# Design review: a nanobody against a HigA family antidote protein

Target, addiction module antidote protein of the HigA family: MLPKFRIATHPGAILQAEFLKPMGITQAKLARSLQISLNRVNEMIRGKRGITPESALLLAAYFGNSPEFWMNLQAAHDLSQAREGMRKRPGGAVVRMKGRAGRAHGAD

Starting nanobody (VHH), numbered sequentially along the chain: EVQLVESGGGLVQAGGSLRLSCAASGFTVSTFIMDWYRQAPGKQRVVVASILPGGLLYYSNSVKGRFTISRDNAKNTVYLQMNSLKPEDTAVYYCAATEYDKELGIIKKYWGQGTQVTVSS

In silico complex, binder last:
């Protein structure tokens, strides 16, 4: 299946919509439970801060899921943003034509 | 009391299919995080698939494209459709449910008894 352009949802939006809101957990409660600042939680939720491996470990320990769940969401978001940036470059998305045959395609 | 009862396991030939069911009582499956885990002989229990309260799905890389998690809210049941089964899928499969207990301020995880899946070559 050839990928179409799209921006993957920021993992902080997933944290809010799929975890905090349905479970009735406030940002303040999450911050206390993870022993991180409320500002750090708020920035993640608002998409101003990515989910780092440290944050992924904390969230996974708290919610009982895997750190890979969070890291995969972050990677998908980051790749979608990078792909959009590549499409806007002069000459399109092809960046590896120098001295080689073939071109890169998105993975997975 | 929260209870989870798995069923649908069994012996199947490689390439075959099975559908596991997890009947839940004491809560509504759409309000909890619902997971399938598996534990192969001598290995740690690992997550295979998840369905989140808002409907977001997650799959481990080892089963992506072959397994499908779903839920039927009317029957308060979560399913795992397992296609293209391989001998390495042999394991005890567990249903798990995760809630936030507002009264205690903690996350609680509940487990079923497990159902054996055996895939012969």

All binding effects described here were estimated from computed structures, and none has been tested experimentally.

## CDR3 near target M23

The first candidate carried T98P in CDR3, where the threonine only grazed target M23 and F63. The predicted effect was strongly negative, and the complex could not be modeled reliably. So little contact was at stake that the cause may have been the loop itself, since proline restricts the backbone and removes its amide hydrogen. The starting design remained the current lead.

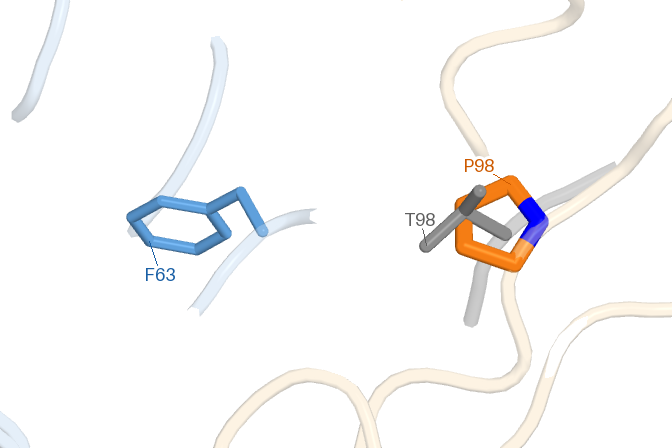
T98P laid onto the earlier pose near target F63, with the old side chain gray, the new one orange and target residues blue. Here and below, any dashes link polar atoms that lie close in one sampled model; some don't hold up in repeat predictions, and the text doesn't count them.

E99N changed the neighboring CDR3 residue, a glutamate in marginal contact with target M23. This candidate scored above the starting design and became the current lead. The asparagine was just as peripheral, although binder K109 now rested against target G64. Removing a negative charge may have helped indirectly, but the contacts at position 99 did not explain the gain.

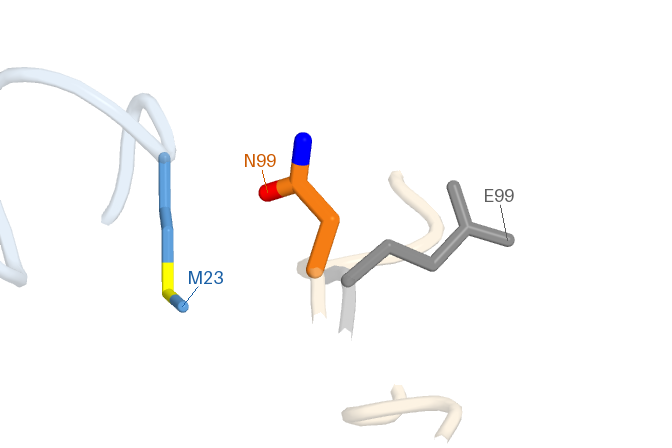
E99N beside target M23.

## CDR2 at target E18 and F19

L52K replaced a CDR2 leucine that lay against target E18, F19 and F69. It scored far below the current lead, with no dependable binding mode. Although lysine could in principle pair with the glutamate, burying its charge beside two phenylalanines probably cost more than such a pairing could return.

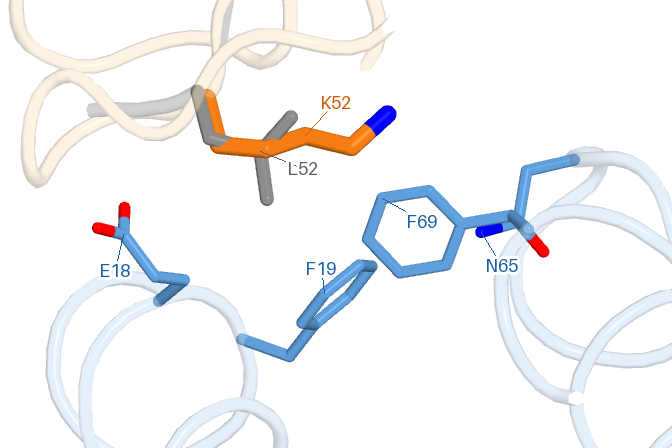
L52K laid onto the earlier pose, with target E18, F19, N65 and F69.

G54E added a side chain to a CDR2 glycine whose backbone hydrogen-bonded to target E18. The predicted effect was large and negative, and the nanobody's placement became uncertain. Repulsion between the new carboxylate and target E18 was a plausible cause.

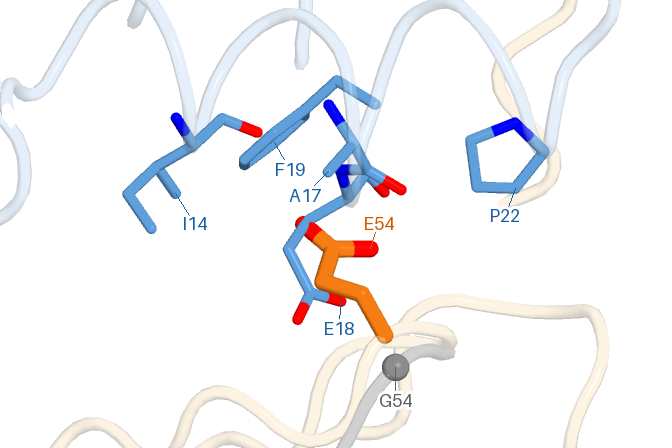
G54E laid onto the earlier pose, with target I14, A17, E18, F19 and P22.

## CDR3 at target Y62 and F63

In CDR3, I107L exchanged an isoleucine that contacted target Y62 and F63 for its isomer. The candidate fell far below the current lead and yielded no trustworthy complex. Because size and hydrophobicity hardly changed, the result suggested a need for isoleucine's particular shape, with its branch next to the backbone.

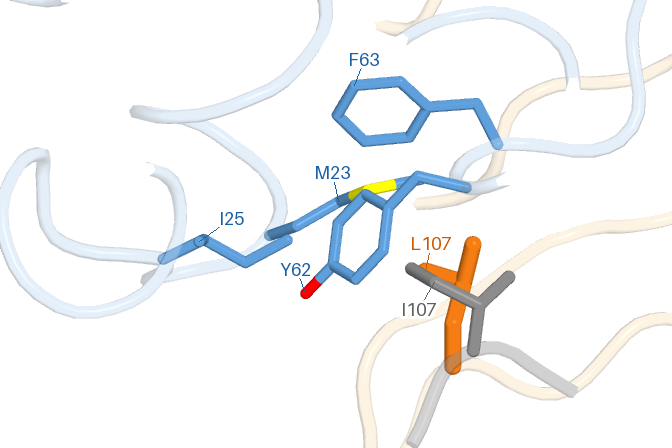
I107L among target M23, I25, Y62 and F63.

N99F+I107W put aromatic rings at two CDR3 positions, replacing the asparagine that brushed target M23 and the isoleucine against target Y62 and F63. Together they had a strongly negative predicted effect, leaving no reliable pose. Tryptophan may have been too bulky for the site, though its effect could not be separated from that of N99F.

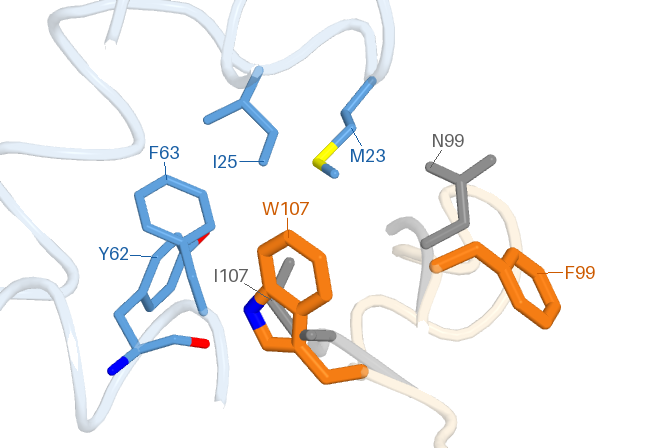
N99F+I107W with target M23, I25, Y62 and F63.

## CDR2 along the target helices, and CDR3 position 100

G54M returned to the CDR2 glycine that bonded to target E18 through its backbone. The predicted effect was positive, and the mutation joined E99N in the current lead. Methionine kept the hydrogen bond and also packed against target E18. The position evidently had room for a flexible, uncharged side chain, which pointed to charge as the trouble with glutamate.

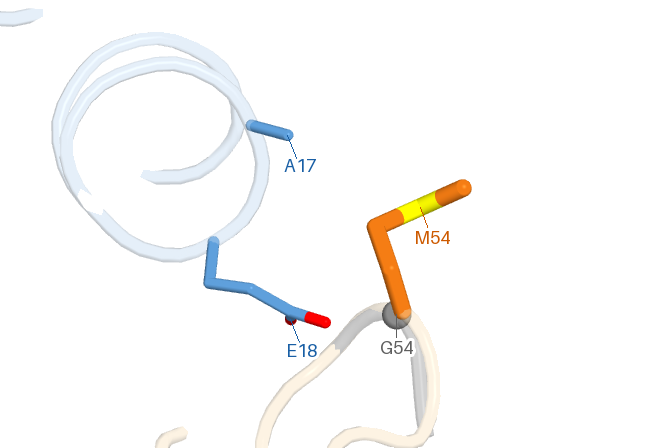
G54M beside target A17 and E18.

L52F+M54R altered both the leucine against target E18, F19 and F69 and the methionine on target E18. The pair scored below the current lead. Phenylalanine reached the same partners as leucine, and arginine still lay against target E18, but binder positions 54 and 56 both lost their backbone hydrogen bonds to that glutamate. Either larger side chain could have nudged the loop out of bonding position.

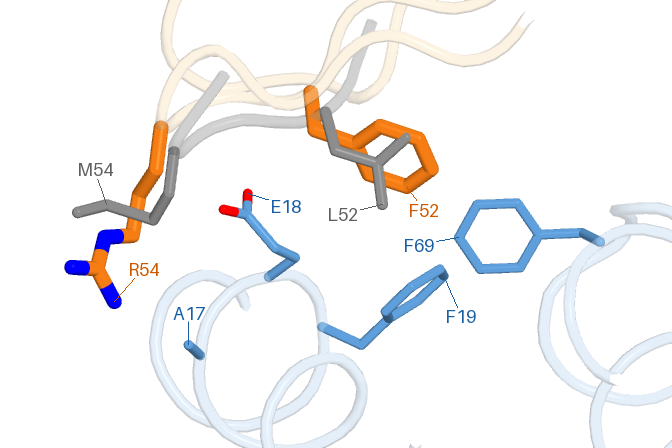
L52F+M54R with target A17, E18, F19 and F69.

L56F+Y100K spanned two loops. In CDR2, L56 touched target I14, E18 and F69 and made a backbone hydrogen bond to E18, while in CDR3, Y100 lay against target M23, I25 and K29. The candidate scored above the current lead and replaced it.

Binder F56 kept the leucine's contacts and extended to target L73. Binder K100 gave up target K29 but stayed against M23 and I25, and it hydrogen-bonded to the backbone of target M23 and G24. Binder Y58 also gained a hydrogen bond to target N72. Fuller hydrophobic coverage and an amine suited to backbone carbonyls could each have helped, but neither mutation was tried alone.

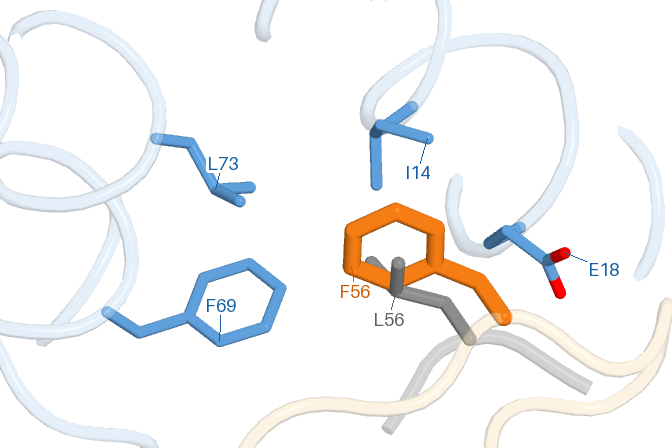
L56F with target I14, E18, F69 and L73.

Y58P removed the CDR2 tyrosine that rested on target F69 and bonded to N72. Its predicted effect was strongly negative. Proline contacted target F69 and L73 and made a backbone hydrogen bond to N72, and binder P53 picked up target E18. However, binder L52 lost target F19, binder F56 lost target F69, and binder K100 lost its bond to target M23. These scattered losses suggested that proline disturbed how the whole binding surface was seated.

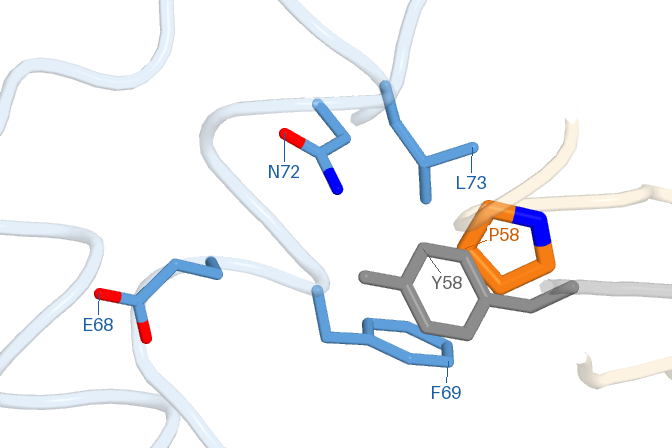
Y58P with target E68, F69, N72 and L73.

Y58S+K100L replaced the same tyrosine, on target F69 and N72, along with the lysine that touched target M23 and I25 and bonded to the backbone of M23 and G24. This combination scored far below the current lead. Serine only skimmed target F69, N72 and L73, while leucine contacted target F19 in place of the lysine's partners. Both sites lost hydrogen bonds and their former packing, so either could have driven the decline.

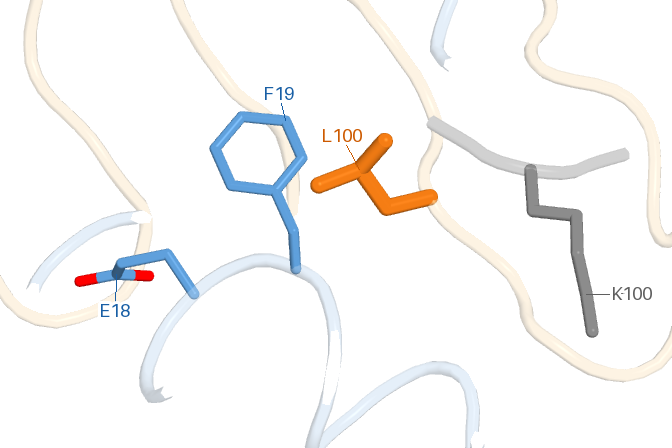
K100L near target E18 and F19, with the old binder laid onto the new pose.

P53L+K100Y changed a CDR2 proline lying against target P22 and restored tyrosine where lysine had engaged target M23, G24 and I25. The predicted effect was about neutral, and the current lead was kept.

Binder L53 touched target P22 and M23 and formed a backbone hydrogen bond to E18. The tyrosine again met target M23, I25 and K29, without the lysine's hydrogen bonds. Binder M54, G55 and Y58 gained contacts with target P22, E18 and L73, respectively, while binder I33 lost target M23 and binder F56 lost target F69. Gains and losses may have canceled out.

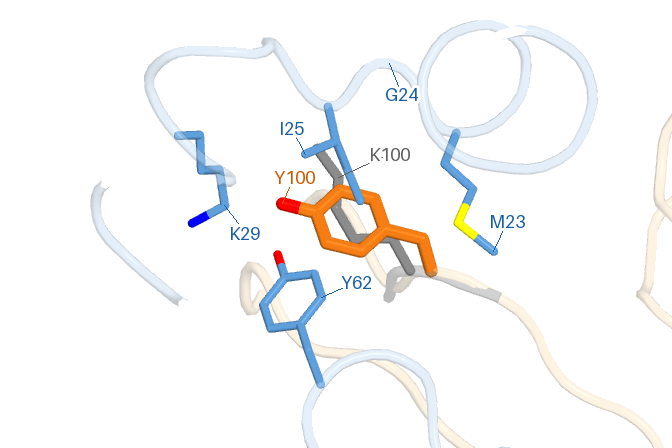
K100Y with target M23, G24, I25, K29 and Y62.

## CDR1 and CDR2 around target F19 and F69

I33L+L52K changed the CDR1 isoleucine on target F19 and M23 together with the CDR2 leucine on target E18, F19 and F69. The candidate scored far below the current lead and could not be placed on the target with confidence. L52K had done the same alone in an earlier design, so the lysine was probably sufficient, and little could be inferred about I33L.

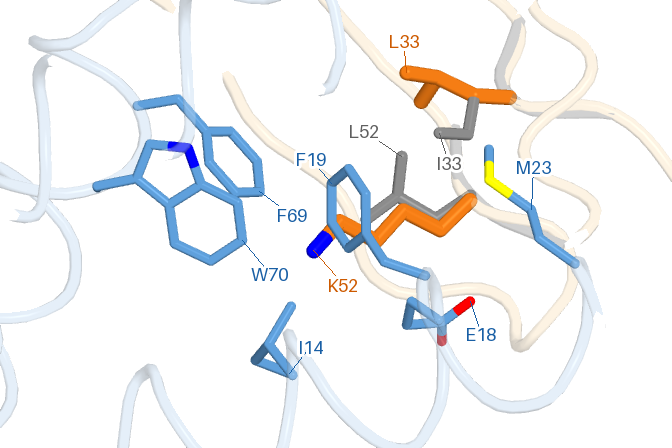
I33L+L52K laid onto the earlier pose, with target I14, E18, F19, M23, F69 and W70.

G55K+F56Y involved adjacent CDR2 residues: a glycine at the edge of target E18 and the phenylalanine covering target I14, E18, F69 and L73. The predicted effect was negative. Lysine made hardly any contact with target E18, and tyrosine preserved the phenylalanine's packing and backbone bond, but binder Y58 lost its hydrogen bond to target N72. A hydroxyl in a largely hydrophobic patch, or the loss of glycine's backbone freedom, may have been responsible.

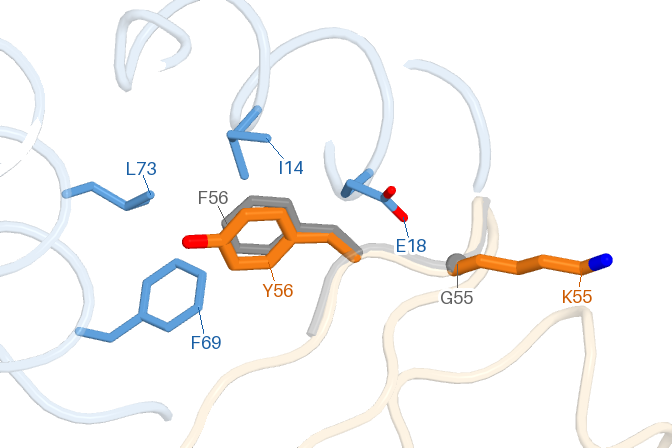
G55K+F56Y with target I14, E18, F69 and L73.

F56V put a small, branched side chain in place of the ring spanning target I14, E18, F69 and L73. It scored far below the current lead. Valine reached only target E18 and lacked the backbone hydrogen bond to it. Binder Y58 also lost its bond to target N72, and binder K100 lost contact with target I25. Valine was probably too short to bridge the target helices as leucine and the aromatic residues had.

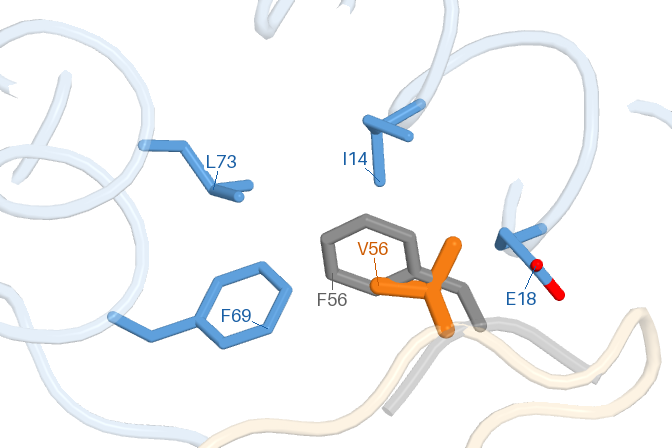
F56V with target I14, E18, F69 and L73.

I33Q introduced an amide in CDR1, where isoleucine sat against target F19 and M23. A large negative effect was predicted, and no convincing bound arrangement emerged. Glutamine was likely a poor match for these nonpolar side chains, which offered little to replace its hydrogen bonds with water.

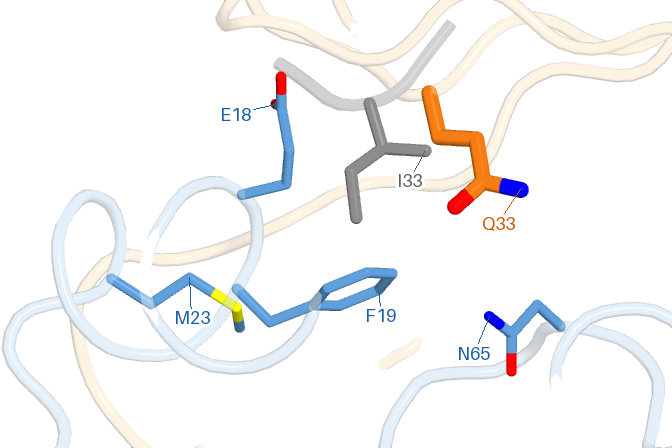
I33Q laid onto the earlier pose, with target E18, F19, M23 and N65.

## CDR3 between target M23 and Y62

I107G removed the CDR3 side chain that, in the current lead, touched target M23, Y62 and F63. The candidate scored far below that design. The nanobody shifted, with the new glycine forming a backbone-to-backbone hydrogen bond with target Y62 and the backbone of binder G55 bonding to target E18. Meanwhile, binder I33 and P53 lost target M23 and P22, respectively, and binder K100 lost its bond to target M23. The new hydrogen bonds apparently could not replace a hydrophobic anchor.

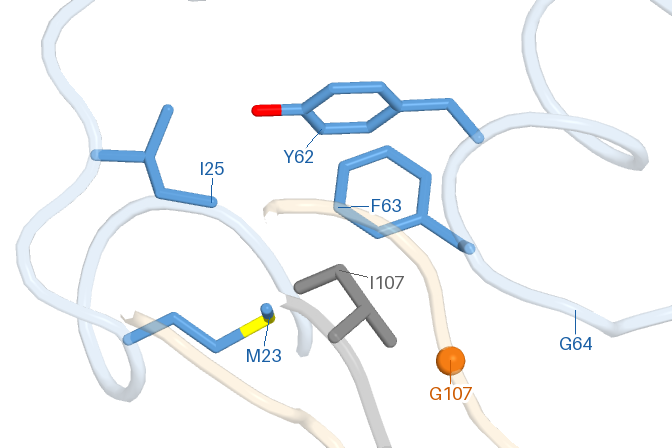
I107G with target M23, I25, Y62, F63 and G64.

## The whole interface

The best design was the starting nanobody with G54M+L56F+E99N+Y100K. It scored far above the start, and its interface was predicted with confidence.

Its sequence: EVQLVESGGGLVQAGGSLRLSCAASGFTVSTFIMDWYRQAPGKQRVVVASILPMGFLYYSNSVKGRFTISRDNAKNTVYLQMNSLKPEDTAVYYCAATNKDKELGIIKKYWGQGTQVTVSS

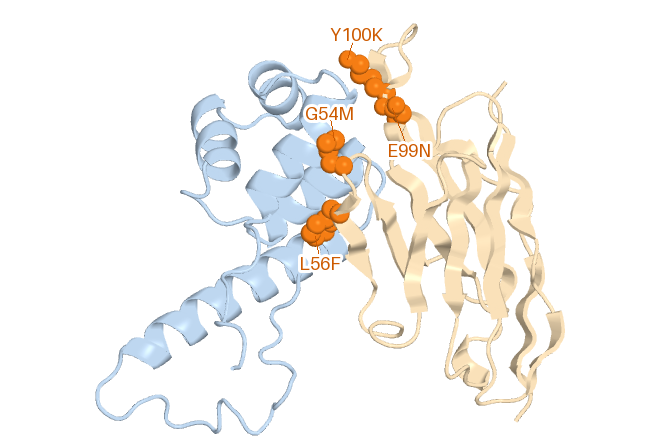
The final complex, with the target pale blue, the binder pale orange and the side chains that differ from the start as orange spheres.

The predictions favored a binder that covered the hydrophobic surface around target F19, M23, Y62, F63 and F69 with closely fitted aliphatic side chains. Binder I33, L52 and I107 filled this role, and every candidate that changed one of them fared worse, even with leucine at 107. Position 56 did best with a large hydrophobic residue, phenylalanine reaching from target I14 to L73. At 58, tyrosine supplied both a ring for target F69 and a hydrogen bond to N72.

Around that core, the models favored CDR2 backbone hydrogen bonds to target E18, methionine at binder position 54, and asparagine over glutamate at 99. Binder K100 bonded to the backbone of target M23 and G24, although tyrosine there did about as well when paired with P53L. Binder K109 bonded to the backbone of target G64 but was never varied.

The predictions argued against lysine at binder position 52, a polar amide at 33, a negative charge at 54, small side chains at 56 or 107, and proline at 58 or 98. They also disfavored changes that added a hydrogen bond while giving up the hydrophobic fit.